Interviewer: The target is a lipocalin-like domain-containing protein from Planctomycetia: MPAEFSNDASLVGCWRVEATDMIEGRTVSLIGGLPGEYVEFTDDGRYRVDLLDRRPSEGPFERVRSDFGPGLNFWIEGLESLITRCLYEIDGDSLTICIAGDYGPRPVAVRRDDDKLWCVKTFRRCERPRRRRK

The starting antibody Fv, numbered sequentially along each chain: VH: EVKLVESGGGLVKPGGSLKLSCAASGFTFSSKAMSWVRQTPEKRLEWVATITPLGSLVYSLDSVKGRFTFFRDNARNTLYLQMSSLRSEDTAMYFCSRREPFQGILYWGQGTLVTVSS VL: DVLMTQTPLSLPVGLGDQASISCRSSQSLQDEDNDNWLEWYLQKPGQSPKLLIYKASNRASGVPDRFSGSGSGTDFTLKISRVEAEDLGVYYCFQTMHLPYTFGGGTKLEIK

Here is the predicted structure of the unmutated complex.
């Protein structure tokens, strides 16, 4: 099941956060938190997040089929029972992801829901940022 | 061949400090989460912490938060555990370990002994 | 924290006997995909632990088929169909469903 959907070619590449829901003053940062942060999806099923003021993070992801549209699962490496479940939509260079907070069930629609902790993030396709030198 | 070799253990007094190291080889270190597991003199096993591949997130026991700092140097293929404010209950063999994704802890070092005694 | 209770604490056995070890958790280890995040490890004297079973019932690579895991939710069992001398040591269950991850207290398998 997981490997069947790990390589969606339209998803592969770099995406910069344009907007995000804030629920109780917080947002999901696993795949980029605030505008200007980015996530990269690779064709071998890994994601990498570059947060503005934190070190980058990465882990496995997979695309999954759902009755309500294409979905995503994200894992933190080494903590694989903690699954972040999403729905997503791609329209050209625009990516919208609805993320179930608190390791909850997959969203059934791409919309904010404070009671279910569904957070919507929008992204713009970008080129891979150059590595910063320190 | 995956190898994990711990070092830095020893005898310290309560309140003391130690820095543990784990030298890793045989795999792409920066692509793998790493964990510390300890075993008490009573042979009980206790998961201590997991650190993500790039070191950006650490999950650990509440009892060690504020006393233990977990970090990694991916350029040197080395995992670190800086311990401070050590207590007698921290006495244990400390194992460096790596989970196989979606399975379990497939790789363990031989351990390094930390003894906290007045 | 999830409490992991192993029984028995000590299991004397003859070579060639069947052995059965129980692990119970204070919370369900089953996720929404029906995977059970329960692992079994063997630690032989003087050695590091070795993974035997993951996700309750899957043998790790290189583990003989005389080892089998079963159970779901809160009740899990490790069975050894014919104990060999190399199987002696302490068996631990380990849950990775809920942080902090927790081990059972161990079951020592020994010759009677």
């Amino acid at each position: 099941m997981p490997a069947e959907f790990s390589n969606d070619a339209s998803l592969v590449g770099c995406w910069r956060v344009e907007a995000t829901d804030m629920i109780e003053g917080r947002t999901v940062s696993l795949i980029g938190g605030l505008p200007g942060e980015y996530v990269e999806f690779t064709d071998d099923g890994r994601y990498r997040v570059d947060l503005l003021d934190r070190r980058p993070s990465e882990g496995p992801f997979e695309r999954v089929r759902s009755d309500f549209g294409p979905g995503l699962n994200f894992w933190i490496e080494g903590l694989e029972s903690l699954i972040t479940r999403c729905l997503y939509e791609i329209d050209g260079d625009s990516l919208t992801i609805c993320i179930a907070g608190d390791y909850g069930p997959r969203p059934v629609a791409v919309r904010r829901d404070d009671d279910k902790l569904w957070c919507v993030k929008t992204f713009r396709r970008c080129e891979r940022p150059r590595r910063r030198r320190k | 061949e995956v190898k994990l070799v711990e070092s830095g253990g020893g005898l310290v007094k309560p309140g003391g400090s130690l820095k543990l190291s784990c030298a890793a080889s045989g795999f792409t270190f920066s692509s793998k989460a790493m964990s510390w597991v300890r075993q008490t003199p009573e042979k009980r096993l206790e998961w201590v912490a997991t650190i993500t591949p790039l070191g950006s997130l650490v999950y650990s026991l509440d009892s060690v938060k504020g006393r233990f700092t977990f970090f990694r140097d991916n350029a040197r293929n080395t995992l670190y555990l800086q311990m401070s404010s050590l207590r007698s209950e921290d006495t244990a063999m400390y194992f460096c370990s790596r989970r196989e994704p979606f399975q379990g802890i497939l790789y363990w070092g031989q351990g390094t002994l930390v003894t906290v005694s007045s | 924290d999830v409490l992991m209770t192993q029984t028995p604490l000590s299991l004397p056995v003859g070579l060639g006997d069947q052995a059965s070890i129980s692990c119970r958790s204070s919370q369900s280890l089953q996720d929404e995909d029906n995977d059970n995040w329960l692992e079994w490890y063997l630690q032989k004297p003087g050695q590091s632990p070795k993974l035997l079973i993951y996700k309750a019932s899957n043998r790790a690579s290189g583990v003989p088929d005389r080892f089998s895991g079963s159970g779901s939710g809160t009740d899990f069992t490790l069975k050894i169909s014919r104990v060999e001398a190399e199987d002696l040591g302490v068996y631990y269950c380990f849950q990775t469903m809920h942080l902090p991850y927790t081990f059972g207290g161990g079951t020592k398998l020994e010759i009677k």

Designer: Every structure and outcome here is a model's prediction, not a measurement.

Interviewer: I can only fund variants that improve binding. Does heavy-chain L54I with light-chain W37F/Y101R qualify?

Designer: It doesn't; predicted binding drops sharply. Heavy-chain L54 rests against target P56, S57 and E58, while the light-chain rings cover target L79, E80 and S81. Shrinking one ring and trading the other for a charge may undermine that fit, but no reliable pose emerges.

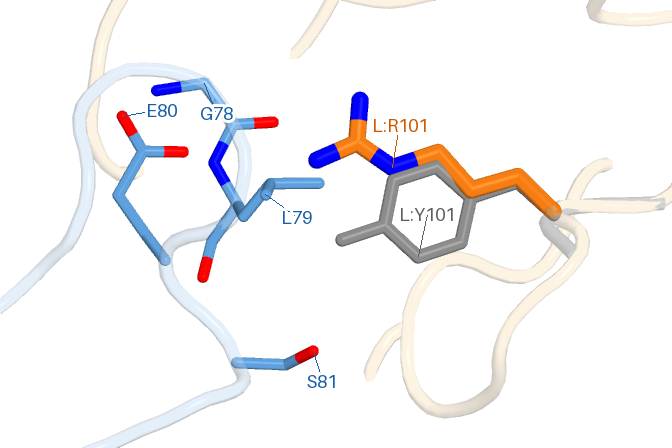
Light-chain Y101R overlaid on the earlier pose near target G78 to S81, with the old side chain gray, the new orange and the target blue. Throughout, dashed lines are the polar contacts of just the one model drawn; the discussion ignores those that don't recur across predictions.

Interviewer: What does heavy-chain A33R with light-chain Y101K do to the interaction?

Designer: It greatly loosens the modelled interaction, leaving placement uncertain. Heavy-chain A33 sits against target E77, where arginine could pair but may not fit. Lysine also seems a poor substitute for a ring against greasy target L79.

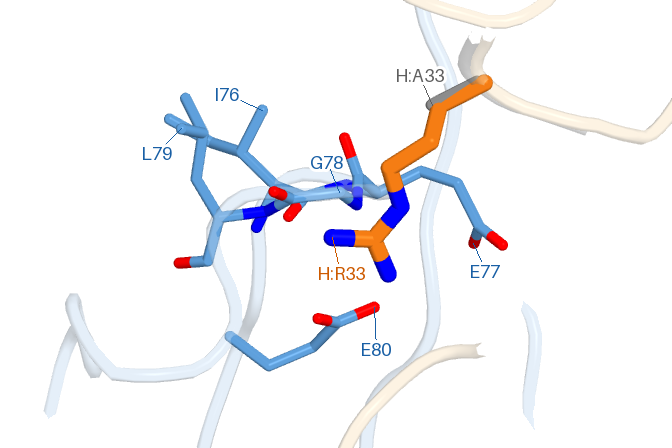
Heavy-chain A33R overlaid on the earlier pose near target I76 to E80.

Interviewer: True or false: heavy-chain Y59W with light-chain T96Y/L99Q costs binding.

Designer: True; the predicted loss is large, with no trustworthy pose. Heavy-chain Y59 lies against target I76 and L79, light-chain T96 makes a backbone hydrogen bond to target S81, and light-chain L99 grazes target L79 and L82. Bulkier rings may crowd this loop.

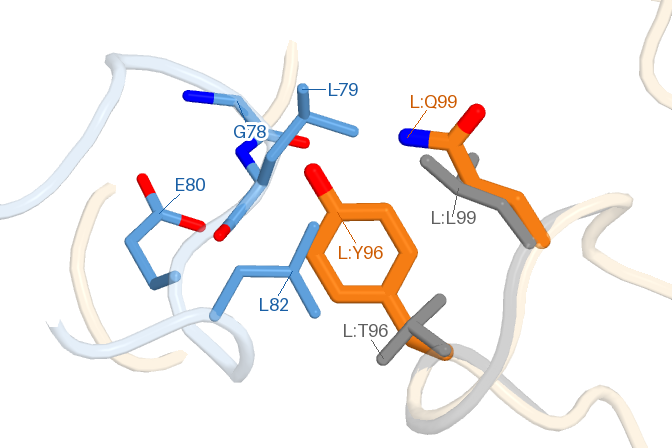
Light-chain T96Y/L99Q overlaid on the earlier pose near target G78, L79, E80 and L82.

Interviewer: Does heavy-chain A33L/L54F/F102H bind more strongly than the starting design?

Designer: No, computed binding weakens greatly. The first two add bulk beside target E77 and P56 to E58, while histidine puts a polar ring against target P60, W75 and E80. Without a dependable pose, the cause stays open.

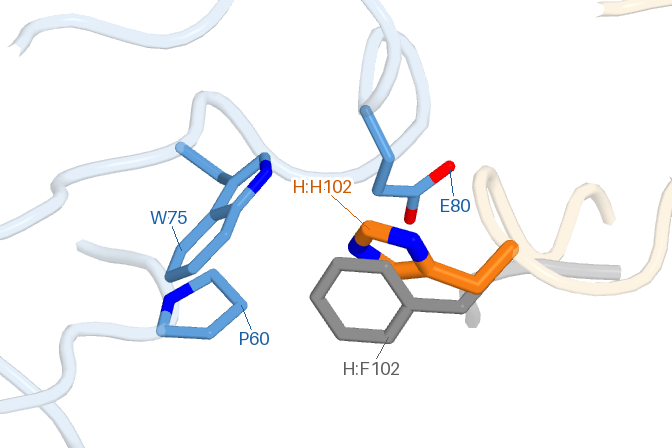
Heavy-chain F102H overlaid on the earlier pose near target P60, W75 and E80.

Interviewer: Does heavy-chain F102P with light-chain M97K earn a place in my budget?

Designer: It does; predicted binding rises, making this the best design so far. Proline gives up phenylalanine's contacts, but neighboring heavy-chain P101 now meets target E80, perhaps because CDR-H3 is reshaped. Light-chain D31 takes over from E32 in pairing with target R85. Light-chain K97, like methionine, only brushes target S81 and L82. Neither substitution can be credited alone.

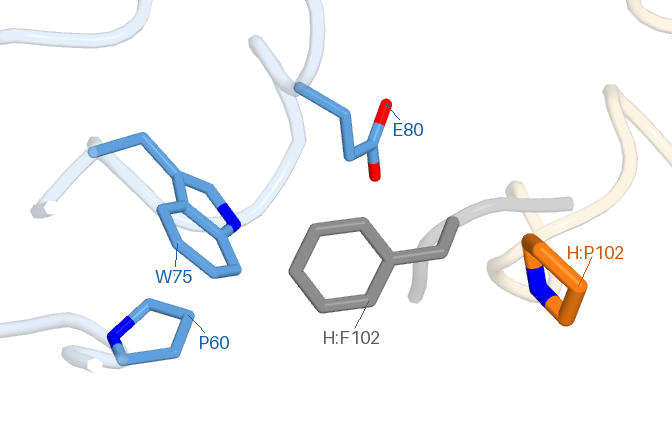
Heavy-chain F102P near target P60, W75 and E80.

Interviewer: On that design, how does heavy-chain Y59Q/R99K/P101M affect the interaction?

Designer: It tightens the predicted interaction greatly and becomes the best design so far. In a shifted pose, heavy-chain M101 reaches beyond target E80 to P60, W75 and G78, plausibly filling the space phenylalanine vacated. Heavy-chain K99 keeps the salt bridge to target E80 and adds a hydrogen bond to the target's G78 backbone. Heavy-chain Q59 meets target L79 and L82, where tyrosine met I76 and L79. Light-chain E32 also regains target R85 and bonds to the backbone of R106.

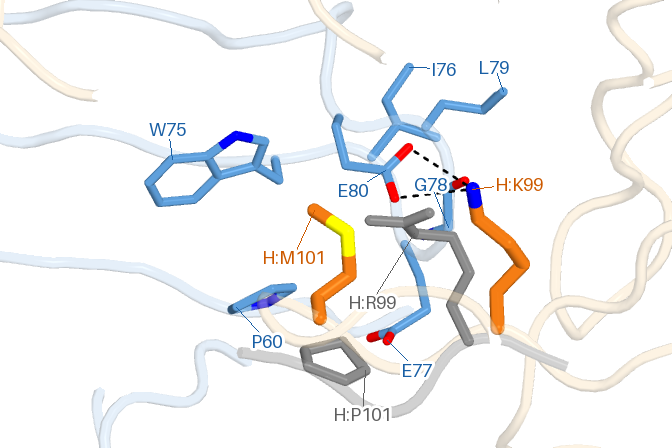
Heavy-chain R99K/P101M near target P60 and W75 to E80, with the old binder overlaid on the new pose.

Interviewer: True or false: adding heavy-chain M101Y and light-chain E32D sacrifices binding.

Designer: True; much is lost in the prediction. Tyrosine keeps target W75 and E80 but misses P60 and G78 as the pose shifts. The shorter aspartate still pairs with target R85 but loses R106, suggesting that reach matters alongside charge.

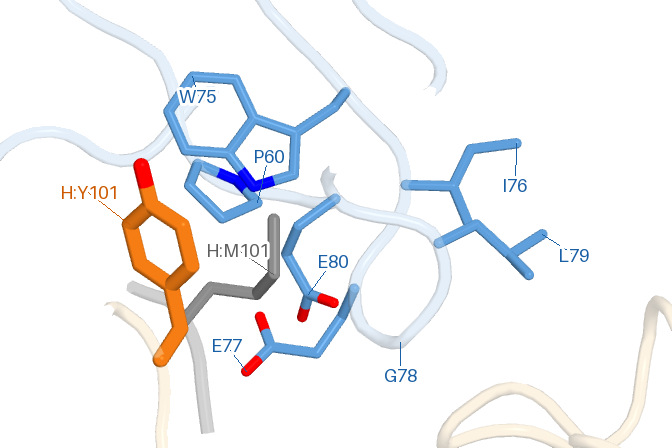
Heavy-chain M101Y near target P60 and W75 to E80.

Interviewer: Does heavy-chain M101P with light-chain Y101L outdo the best design so far?

Designer: No, modelled binding is far weaker. Proline abandons methionine's patch, only skimming target E80. Light-chain Y101 hydrogen-bonds to target S81 and the backbone of E80 and S81; leucine has no hydroxyl and merely grazes target L79.

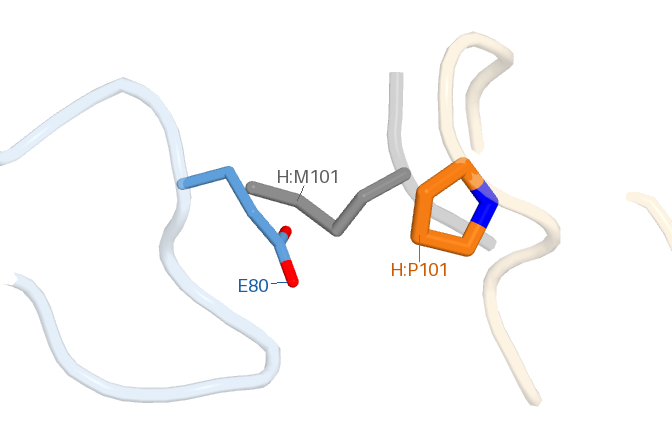
Heavy-chain M101P near target E80, with the old binder overlaid on the new pose.

Interviewer: Is heavy-chain Q59Y with light-chain D31H/Y101N worth funding?

Designer: No; predicted binding falls. Heavy-chain Y59 keeps glutamine's partners. Light-chain H31 trades the salt bridge with target R85 for a hydrogen bond to target E62 and contact with W75. Light-chain N101 still bonds to target S81 but lacks the ring's packing, and the shifted heavy chain loses packing against target E77.

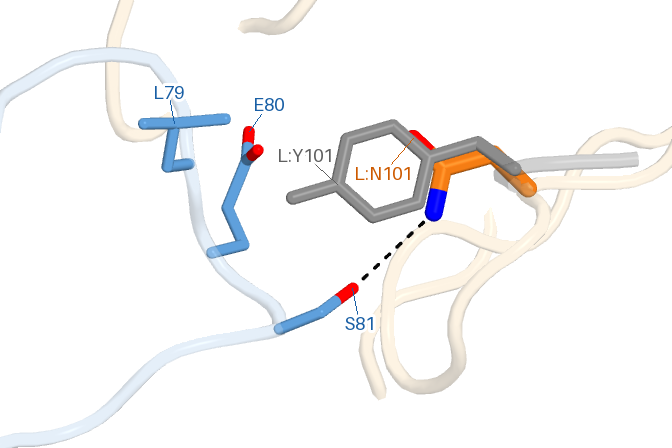
Light-chain Y101N near target L79, E80 and S81.

Interviewer: What happens to the interaction with heavy-chain S31I/T50P/L57R?

Designer: It loosens greatly in the model, and the pose moves. Isoleucine gains a contact with target E58, but proline keeps only L79 of threonine's target partners, G78 and L79. Arginine leaves target I76 and L79, a greasy pair that probably suits leucine better.

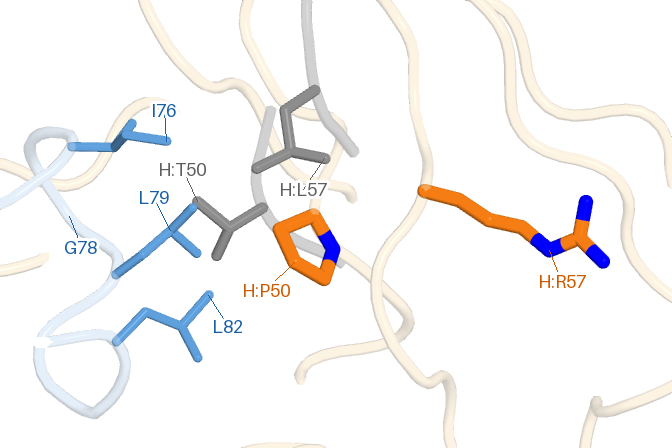
Heavy-chain T50P/L57R near target I76, G78, L79 and L82.

Interviewer: True or false: heavy-chain M101L with light-chain N34G gives up binding.

Designer: True, with a large predicted loss that the contacts don't explain. Leucine keeps all of methionine's partners and adds target E77, while light-chain position 34 has no lasting target contact either way.

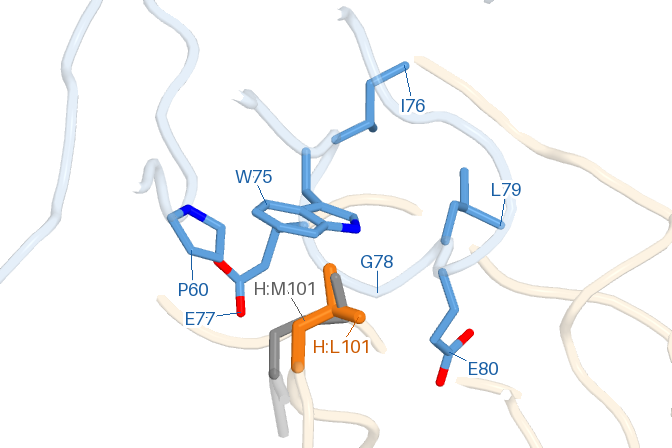
Heavy-chain M101L near target P60 and W75 to E80.

Interviewer: Does heavy-chain M101R with light-chain D31G strengthen binding?

Designer: No, computed binding is much weaker, without a credible pose. Arginine brings charge to the nonpolar target P60 and W75, and glycine removes a salt bridge to target R85. Either could hurt.

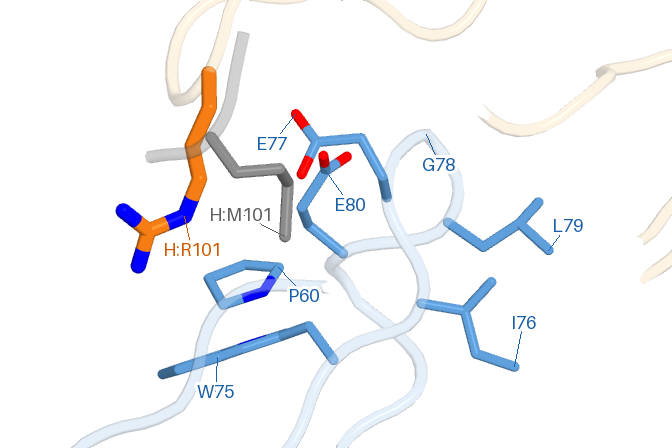
Heavy-chain M101R overlaid on the earlier pose near target P60 and W75 to E80.

Interviewer: Does heavy-chain P53N with light-chain K97F/Y101R make my budget?

Designer: It doesn't; predicted binding falls steeply. Asparagine swaps packing against target E77 for a hydrogen bond to target E58. Phenylalanine, like lysine, only brushes target S81. Arginine pairs with target E80 and bonds to the G78 backbone, but loses tyrosine's hold on target L79 and S81, apparently a poor trade.

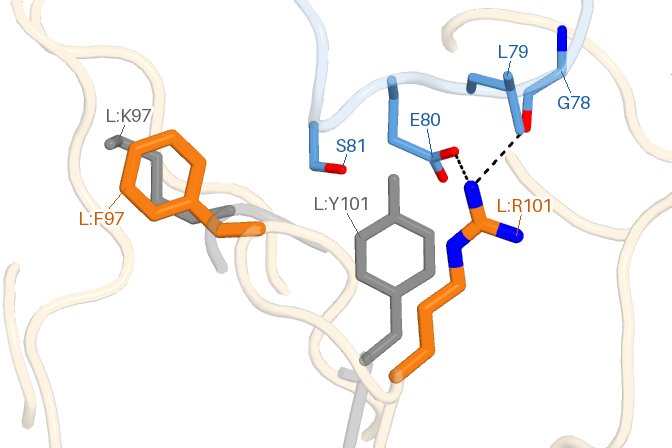
Light-chain K97F/Y101R near target G78 to S81.

Interviewer: Say what heavy-chain T50V with light-chain E39D/Y101M does to the interaction.

Designer: The predicted interaction is far looser. Valine keeps threonine's contacts, and aspartate withdraws a negative charge from beside target E80. But methionine loses tyrosine's hydrogen bonds, only skimming target G78 and L79, and heavy-chain M101 slips off target P60 and G78. These losses probably outweigh any relief.

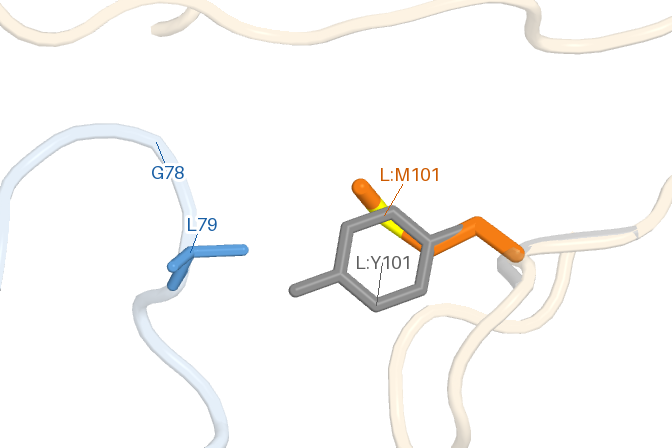
Light-chain Y101M near target G78 and L79, with the old binder overlaid on the new pose.

Interviewer: True or false: heavy-chain K99F/G104L with light-chain D33N costs binding.

Designer: True; modelled binding falls heavily, and no convincing pose remains. Phenylalanine cannot pair with target E80, and leucine adds bulk beside it. Asparagine would ease repulsion from target E62 but forfeit salt bridges to target R85 and R106.

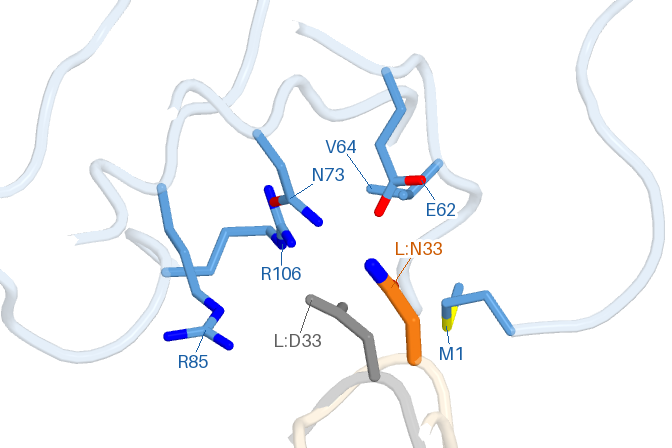
Light-chain D33N overlaid on the earlier pose near target E62, N73, R85 and R106.

Interviewer: Which design comes out best?

Designer: The one from step six, carrying heavy-chain Y59Q/R99K/P101M/F102P and light-chain M97K. It is predicted to bind far better than the start, with a confidently modelled interface: VH: EVKLVESGGGLVKPGGSLKLSCAASGFTFSSKAMSWVRQTPEKRLEWVATITPLGSLVQSLDSVKGRFTFFRDNARNTLYLQMSSLRSEDTAMYFCSRKEMPQGILYWGQGTLVTVSS VL: DVLMTQTPLSLPVGLGDQASISCRSSQSLQDEDNDNWLEWYLQKPGQSPKLLIYKASNRASGVPDRFSGSGSGTDFTLKISRVEAEDLGVYYCFQTKHLPYTFGGGTKLEIK

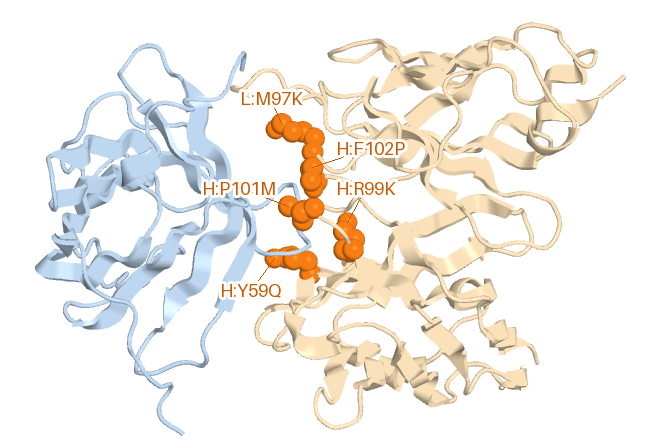
The final complex, target pale blue and binder pale orange, with changed side chains as orange spheres.

Interviewer: What does this target want from a binder?

Designer: The predictions favor a close fit around the target's I76 to L82 loop. That means lysine at heavy-chain 99 for target G78 and E80, flexible methionine at heavy-chain 101 against target P60 and W75, and tyrosine at light-chain 101 for both packing and hydrogen bonds. Heavy-chain L57 and Q59 cover target L79, while light-chain W37 meets target W75 and E80. Acidic light-chain D31, E32 and D33 complement target R85, the latter two also reaching R106.

The predictions disfavor extra bulk at heavy-chain 33, charge against the greasy patches, shortening or neutralizing those acids, and replacing either residue 101. Every step combines substitutions, so these individual preferences remain inferences.